Mutating an antibody Fv against actin-related protein 2/3 complex subunit 5

The target is actin-related protein 2/3 complex subunit 5 from Anaeramoeba flamelloides.

Target sequence: MSLSQFLENPPYESEPQEKQRIYEQVINSLSDTADNKMKDTCNNLDTDQQDALMRYIYKGLENCDSSLKLLKWHGVLSEVAGLGCIMRVMSEKRKRVL

Starting Fv, with heavy chain (HC) and light chain (LC) each numbered sequentially: VH: QVQLQESGPGLVKPSETLSLTCTVSGFIPIFYLLHWVRQAPGKGLEWLGVIGFLGKTEYNTPFTSRLTISVDTSKNQFSLKLSSVTAADTAVYYCARDSDGAMSHWGQGTLVTVSS VL: EIVLTQSPDFQSVTPKEKVTITCRASQSVDKSLHWYQQKPDQSPKLLIKHADELESGIPSRFSGSGSGTDFTLTINSLEAEDAATYYCQQDDEFPFTFGQGTKLEIK

A model of the two together, with the target as the first chain:
Amino acid sequence: MSLSQFLENPPYESEPQEKQRIYEQVINSLSDTADNKMKDTCNNLDTDQQDALMRYIYKGLENCDSSLKLLKWHGVLSEVAGLGCIMRVMSEKRKRVL
Amino acid sequence: QVQLQESGPGLVKPSETLSLTCTVSGFIPIFYLLHWVRQAPGKGLEWLGVIGFLGKTEYNTPFTSRLTISVDTSKNQFSLKLSSVTAADTAVYYCARDSDGAMSHWGQGTLVTVSS
Amino acid sequence: EIVLTQSPDFQSVTPKEKVTITCRASQSVDKSLHWYQQKPDQSPKLLIKHADELESGIPSRFSGSGSGTDFTLTINSLEAEDAATYYCQQDDEFPFTFGQGTKLEIK
Repeated sequence: MSLSQFLENPPYESEPQEKQRIYEQVINSLSDTADNKMKDTCNNLDTDQQDALMRYIYKGLENCDSSLKLLKWHGVLSEVAGLGCIMRVMSEKRKRVL
Repeated sequence: QVQLQESGPGLVKPSETLSLTCTVSGFIPIFYLLHWVRQAPGKGLEWLGVIGFLGKTEYNTPFTSRLTISVDTSKNQFSLKLSSVTAADTAVYYCARDSDGAMSHWGQGTLVTVSS
Repeated sequence: EIVLTQSPDFQSVTPKEKVTITCRASQSVDKSLHWYQQKPDQSPKLLIKHADELESGIPSRFSGSGSGTDFTLTINSLEAEDAATYYCQQDDEFPFTFGQGTKLEIK
């Protein structure tokens, strides 16, 4: 299952074990993405997928998973998606990926 | 319209703390990697460290005990403090912003001389 | 720590000639290698990111290539304004490191 497929249907309503499984797959996918592919990846996502990606990035940074890589993803996604994405992710508490 | 500007004292006495401020505009600083880089007279570029999202910092190995990088979002400023300076710390100091894997925007640099 | 070694340290070149500068990494950095130009008394200026992506506003005579450990910056037709010191830099892992620099002068 590709990164975009995981971001298409985020597991907001899933059981904790399924959230954890998908989270690990997403973090591995982000860690395996070459730095020079990050911008194109973010540009090919729709708004809901960008918001889901930002939620995974925040959780990954909170958990200290792949920190350098996720800091790079955060910078690229913030530039592509803008403040609206960040504001929605920070304000909507019910949409949890983990 | 992205701008970075270093400021601080140009002369620092040995054993004291070098304090610099990078004032930024045209972007929200907590969403980017901010680097400090220095260049001793006639020498190459030396990466000092970075601060990023959630205040996460990384420092170059020789500086881990002496260097502190911090951000003040309300003032649009990042700061560098380097303690216990010697003449070897004389350099031009730059701040730079990184958002796409590279330092695309730099300040003009400020010379700091460590001398009695 | 990843050491970046540039070649040559210094090169005197004729305008309109092709110039090649190399950067070798002590371990693979994939494409996380960037090139900067620095003119006397100026801040560094980003030229190439991710080994081969030309930064916006940089003339097309500049190009980059490579992946892993061996990287090249090319200036296809040197202009007088290209006299500067050139640095490679990696951000594949901390600490970030620069090459020692390559100084280009005009004959």

The structures here are computed rather than measured, so read every effect on binding as a prediction.

Here is the prediction for LC F94W: binding is sharply down. In the starting design, which serves as the first parent, this CDR-L3 phenylalanine rests against target L68. With tryptophan, the model cannot place the antibody reliably. Both residues are aromatic, so the likely difficulty is fitting the larger indole into the same space. The parent keeps F94.

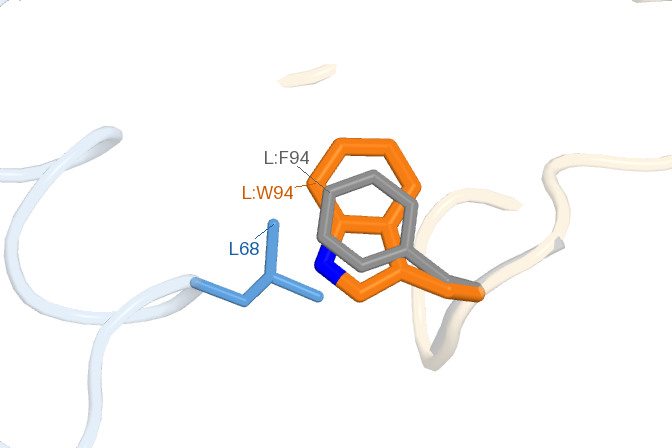
LC F94W is overlaid on the parent's pose near target L68, with the old side chain gray, the new one orange and the target residue blue. The close-ups each come from a single predicted structure, whose polar contacts are dashed; some don't hold up in repeat predictions, and the text doesn't count them.

The predicted effect of HC L54I on binding is strongly negative. This CDR-H2 leucine only grazes target L61, yet the isoleucine variant has no dependable bound arrangement. Isoleucine branches closer to the backbone and may disturb the loop, but so light a contact does not explain so large a loss.

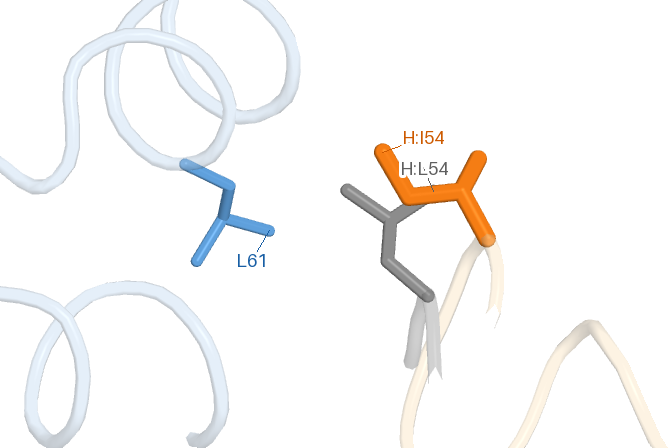
HC L54I is shown beside target L61.

When HC S99H is introduced into the parent, modeled binding declines. The CDR-H3 serine forms a hydrogen bond with target E79, and with histidine the docking becomes uncertain. Histidine can also donate a hydrogen bond, but its bulky ring probably cannot meet the carboxylate from where a short hydroxyl does.

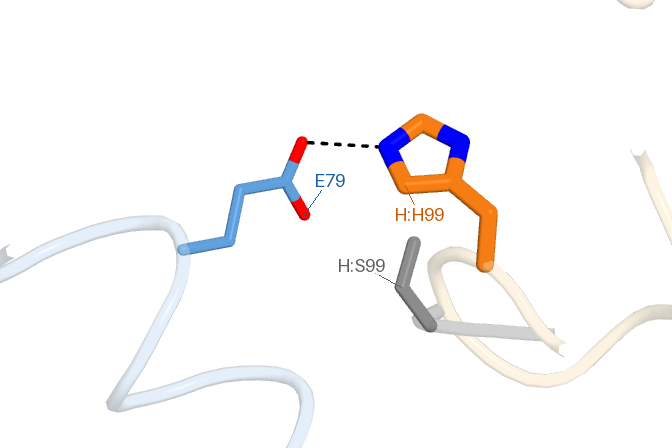
HC S99H is shown with target E79.

With HC F31M, affinity for the target is expected to increase. The CDR-H1 phenylalanine lies against target H74, L83 and I86, whereas methionine contacts target S78, G82 and L83. A flexible, unbranched side chain may follow this surface better than a rigid ring, particularly where the target's glycine leaves room for a close approach. This variant becomes the parent.

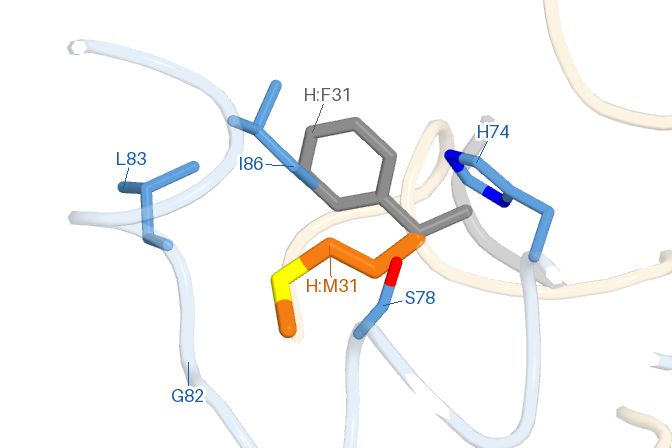
HC F31M is shown among target H74, S78, G82, L83 and I86.

The computed outcome of HC F53L is a loss of binding. In the new parent, this CDR-H2 phenylalanine meets target Y58 and H74. Leucine keeps both and adds target L61. Elsewhere, HC M31 picks up target I86 and LC K31 picks up target N36, while HC K56 loses target L71. These changes do not readily explain the decline, a reminder that added contacts need not mean a better fit. The mutation is dropped.

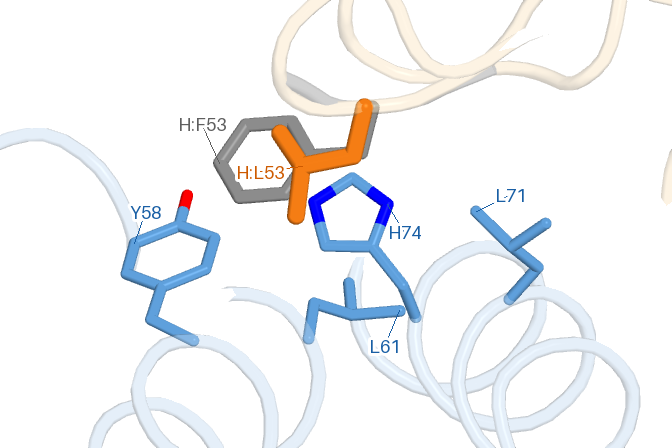
HC F53L is shown with target Y58, L61, L71 and H74.

For LC F96M, the prediction is that binding goes down. The CDR-L3 phenylalanine presses against target L68, which methionine only brushes, and HC K56 again loses its contact with target L71. A broad, flat ring seems to cover the target's leucine better than a slender chain. The same exchange helps at HC 31, so its value depends on the surface it faces.

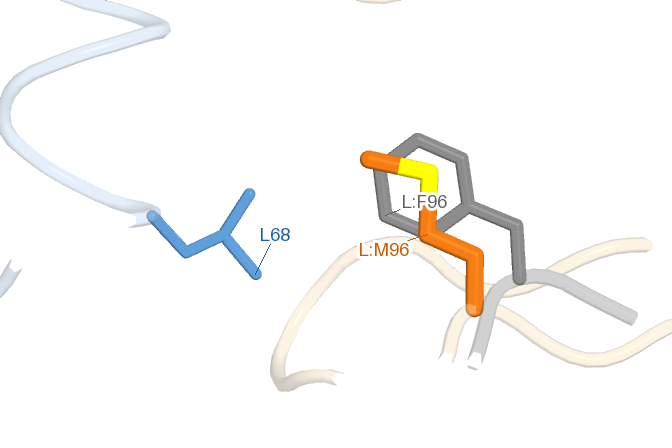
LC F96M is shown next to target L68.

On the parent that now carries HC M31, the modeled effect of HC L54I is negative. Here the leucine sits firmly against target L61, while isoleucine holds no consistent contact with the target. HC M31 gains target I86, and HC K56 loses target L71. With isoleucine faring worse in both backgrounds, leucine's shape appears to matter beyond its size and hydrophobicity.

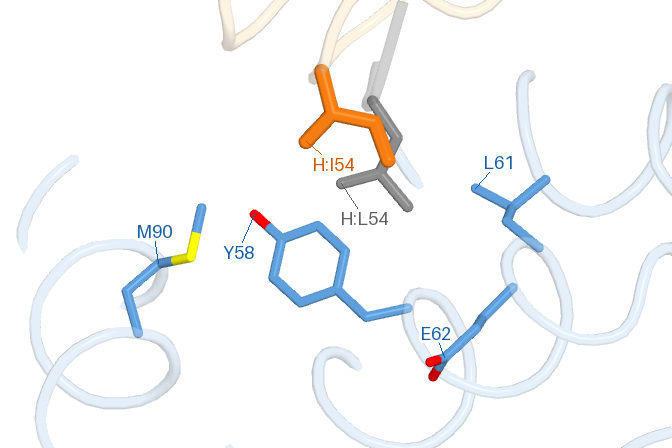
HC L54I is shown with target Y58, L61, E62 and M90.

When HC Y32M enters the parent, predicted binding declines steeply. This CDR-H1 tyrosine makes only a glancing contact with target E79, but the methionine variant yields no trustworthy complex. That contact alone does not account for the result. The ring may help support the antibody's own loops.

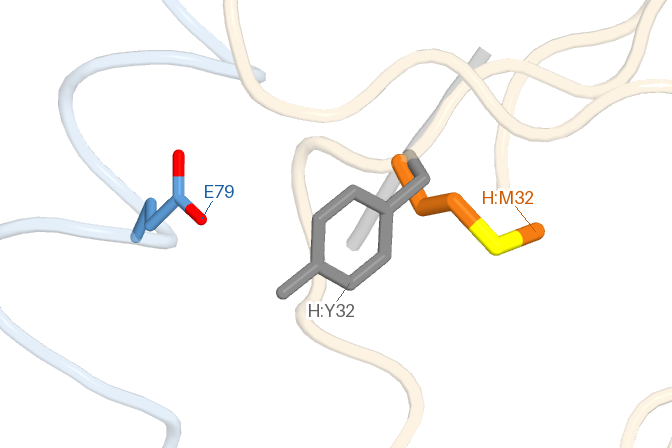
HC Y32M is overlaid on the parent's pose near target E79.

With HC F53A, affinity is predicted to increase greatly. Alanine gives up the phenylalanine's contact with target Y58 and retains the one with target H74, while a salt bridge appears between HC R97, in CDR-H3, and target E79. Removing bulk may let the heavy chain settle into a position where those charges can pair. Leucine, which fares worse than phenylalanine, would on this reading still be too large to allow the shift. HC F53A joins HC F31M in the parent.

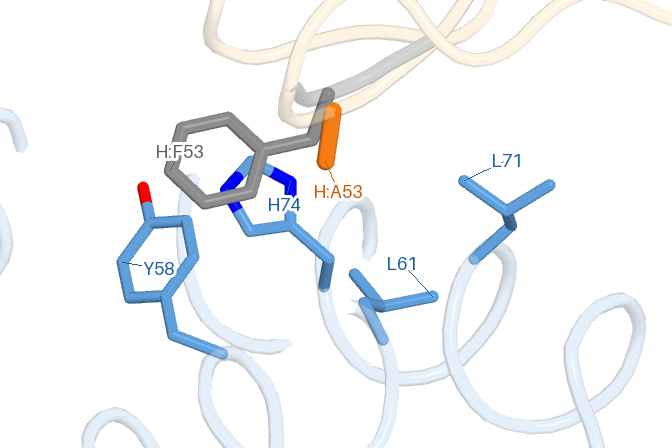
HC F53A is shown with target Y58, L61, L71 and H74.

The modeled outcome of HC L54W is a large loss of binding. With alanine next door, HC L54 now lies against both target Y58 and L61. Tryptophan keeps only the contact with Y58. Its wide, rigid ring presumably cannot nestle against both residues as leucine does, despite offering more hydrophobic surface.

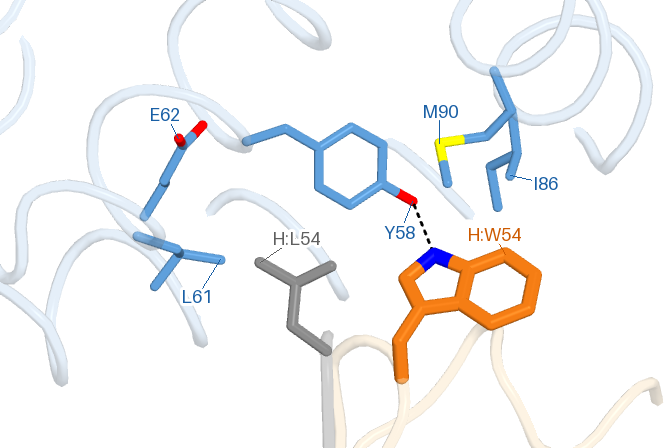
HC L54W is shown among target Y58, L61, E62, I86 and M90.

Here is the computed call for HC G52V: binding is far down. This CDR-H2 glycine just reaches target L71, and valine leaves the model without a convincing binding mode. A glycine near a hydrophobic residue can look like a gap to fill, but there may be no room, or the loop may need backbone angles that glycine adopts most easily.

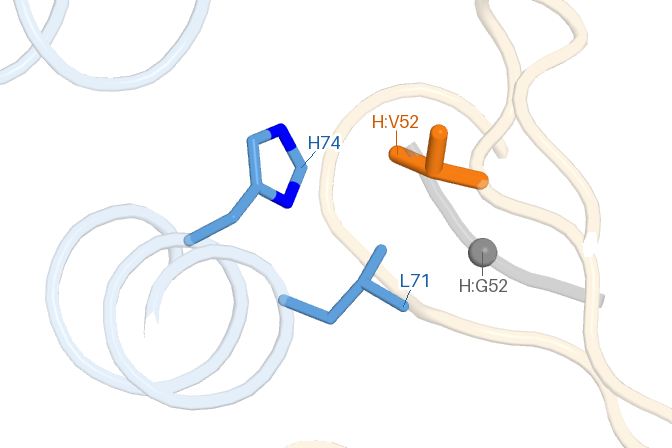
HC G52V is shown near target L71 and H74.

The effect of HC G52I on predicted binding is strongly negative. The glycine's faint contact with target L71 again gives way to a complex that cannot be modeled reliably. Valine and isoleucine both add branched bulk next to the backbone, so the pair cannot distinguish crowding from loop strain. G52 stays in the parent.

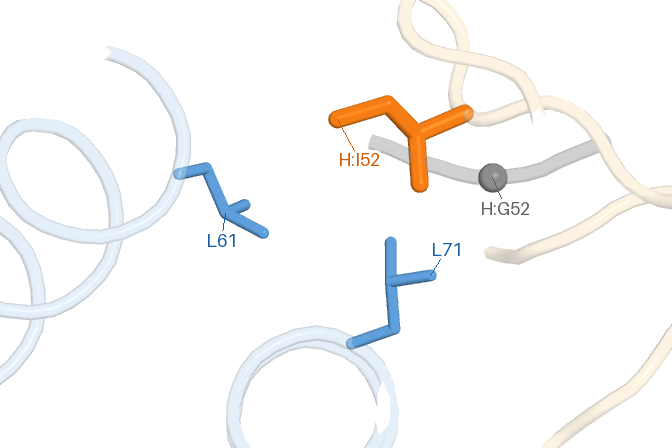
HC G52I is shown near target L61 and L71.

When HC Y32E is made in the parent, computed binding falls sharply. Tyrosine skims target E79, and the glutamate variant has no well-defined placement. Repulsion between the two carboxylates could contribute. However, uncharged methionine also does badly here, so loss of the tyrosine itself is the explanation that better fits both variants.

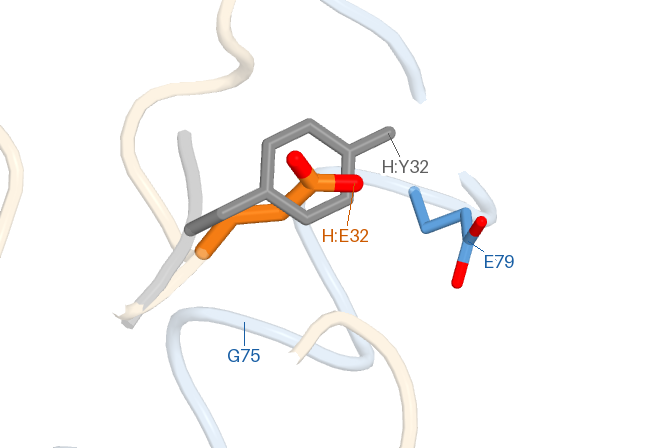
HC Y32E is overlaid on the parent's pose near target G75 and E79.

With HC L33F, affinity is expected to decrease greatly. The CDR-H1 leucine makes a hydrophobic contact with target L71, on a helix at the heart of the site. With phenylalanine, the antibody's position becomes uncertain. The leucine probably fills the available space already, leaving too little for a ring.

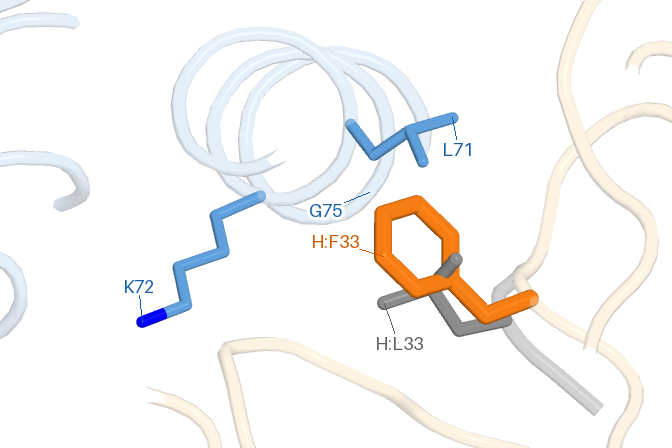
HC L33F is shown with target L71, K72 and G75.

The predicted outcome of LC E93D is no real change in binding. At this CDR-L3 position, glutamate and aspartate alike have only marginal contact with target L68. The mutation preserves the charge and shortens a side chain that seems to contribute little to the interface. The parent retains E93.

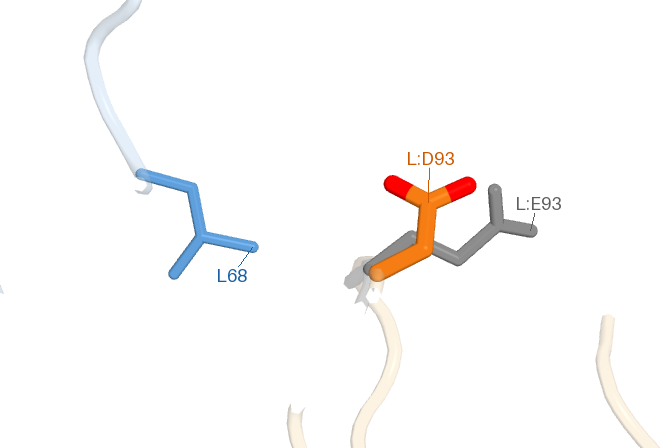
LC E93D is shown beside target L68.

For HC L54H, the prediction is that binding drops steeply. Histidine keeps the leucine's contact with target Y58 but loses target L61, and the salt bridge from HC R97 to target E79 also disappears. The more polar ring is probably a poor partner for the target's leucine. Isoleucine and tryptophan lose that same L61 contact, which suggests it is an important part of what HC L54 provides.

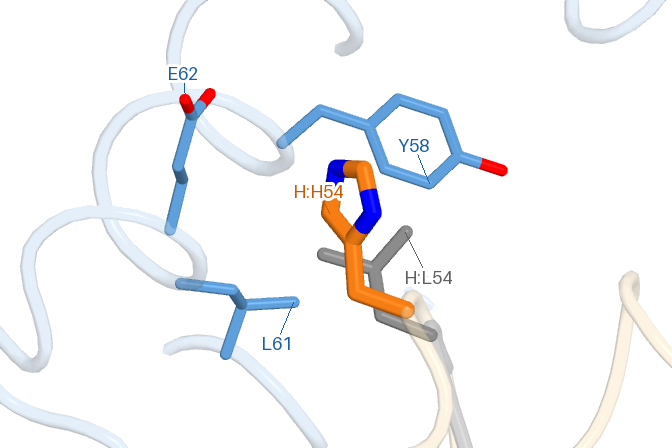
HC L54H is shown with target Y58, L61 and E62.

The modeled effect of HC G101A on binding is positive. This CDR-H3 glycine has no lasting contact with the target, whereas alanine rests against target K72. Lysine has a long hydrocarbon stem that can suit a methyl group, and alanine may also make the loop less floppy. The mutation is carried forward.

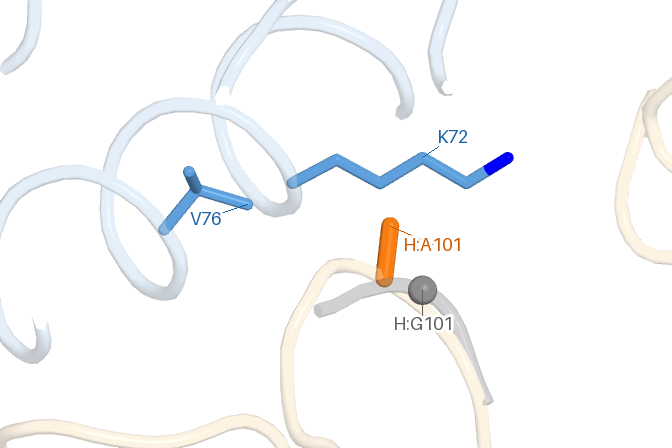
HC G101A is shown with target K72 and V76.

The best design of the series is HC F31M/F53A/G101A with the light chain unchanged. It is predicted to bind far better than the start, and its interface is modeled with confidence.

Final sequence: VH: QVQLQESGPGLVKPSETLSLTCTVSGFIPIMYLLHWVRQAPGKGLEWLGVIGALGKTEYNTPFTSRLTISVDTSKNQFSLKLSSVTAADTAVYYCARDSDAAMSHWGQGTLVTVSS VL: EIVLTQSPDFQSVTPKEKVTITCRASQSVDKSLHWYQQKPDQSPKLLIKHADELESGIPSRFSGSGSGTDFTLTINSLEAEDAATYYCQQDDEFPFTFGQGTKLEIK

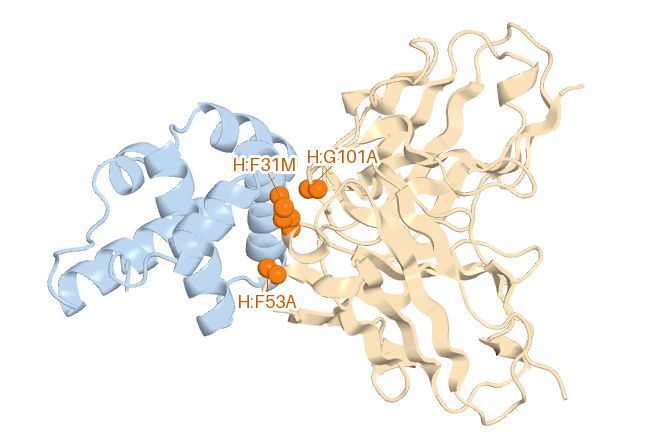
The whole final complex is shown with the target pale blue, the binder pale orange and the side chains of HC F31M/F53A/G101A as orange spheres.

Against this mostly helical site, the predictions favor hydrophobic side chains matched closely in size and shape to their surroundings. In CDR-H1, that means a flexible methionine at HC 31, lying across target S78, G82, L83 and I86, and a leucine at HC 33 against target L71 and K72. In CDR-H2, they favor glycine at HC 52, a small alanine at HC 53 against target H74, and a leucine at HC 54 that reaches both target Y58 and L61. Alanine at HC 101 adds a contact with target K72, and phenylalanines at LC 94 and 96 cover target L68.

The favored polar contacts center on target E79, which takes a hydrogen bond from HC S99, forms a salt bridge with HC R97 and lies against HC Y32. The final model also pairs LC D91 with target K72 and shows hydrogen bonds from LC S32 to target D35 and from HC K56 to the backbone of target L61, though no variant tests those three positions directly.

The predictions argue against extra bulk at HC 33, HC 52, HC 99 and LC 94, against large side chains at HC 53, and against giving up HC Y32, HC L54 or LC F96. They also call for care with residues that hardly meet the target, since changing HC Y32 or HC G52 costs a great deal of predicted binding despite their slight contacts in the parent.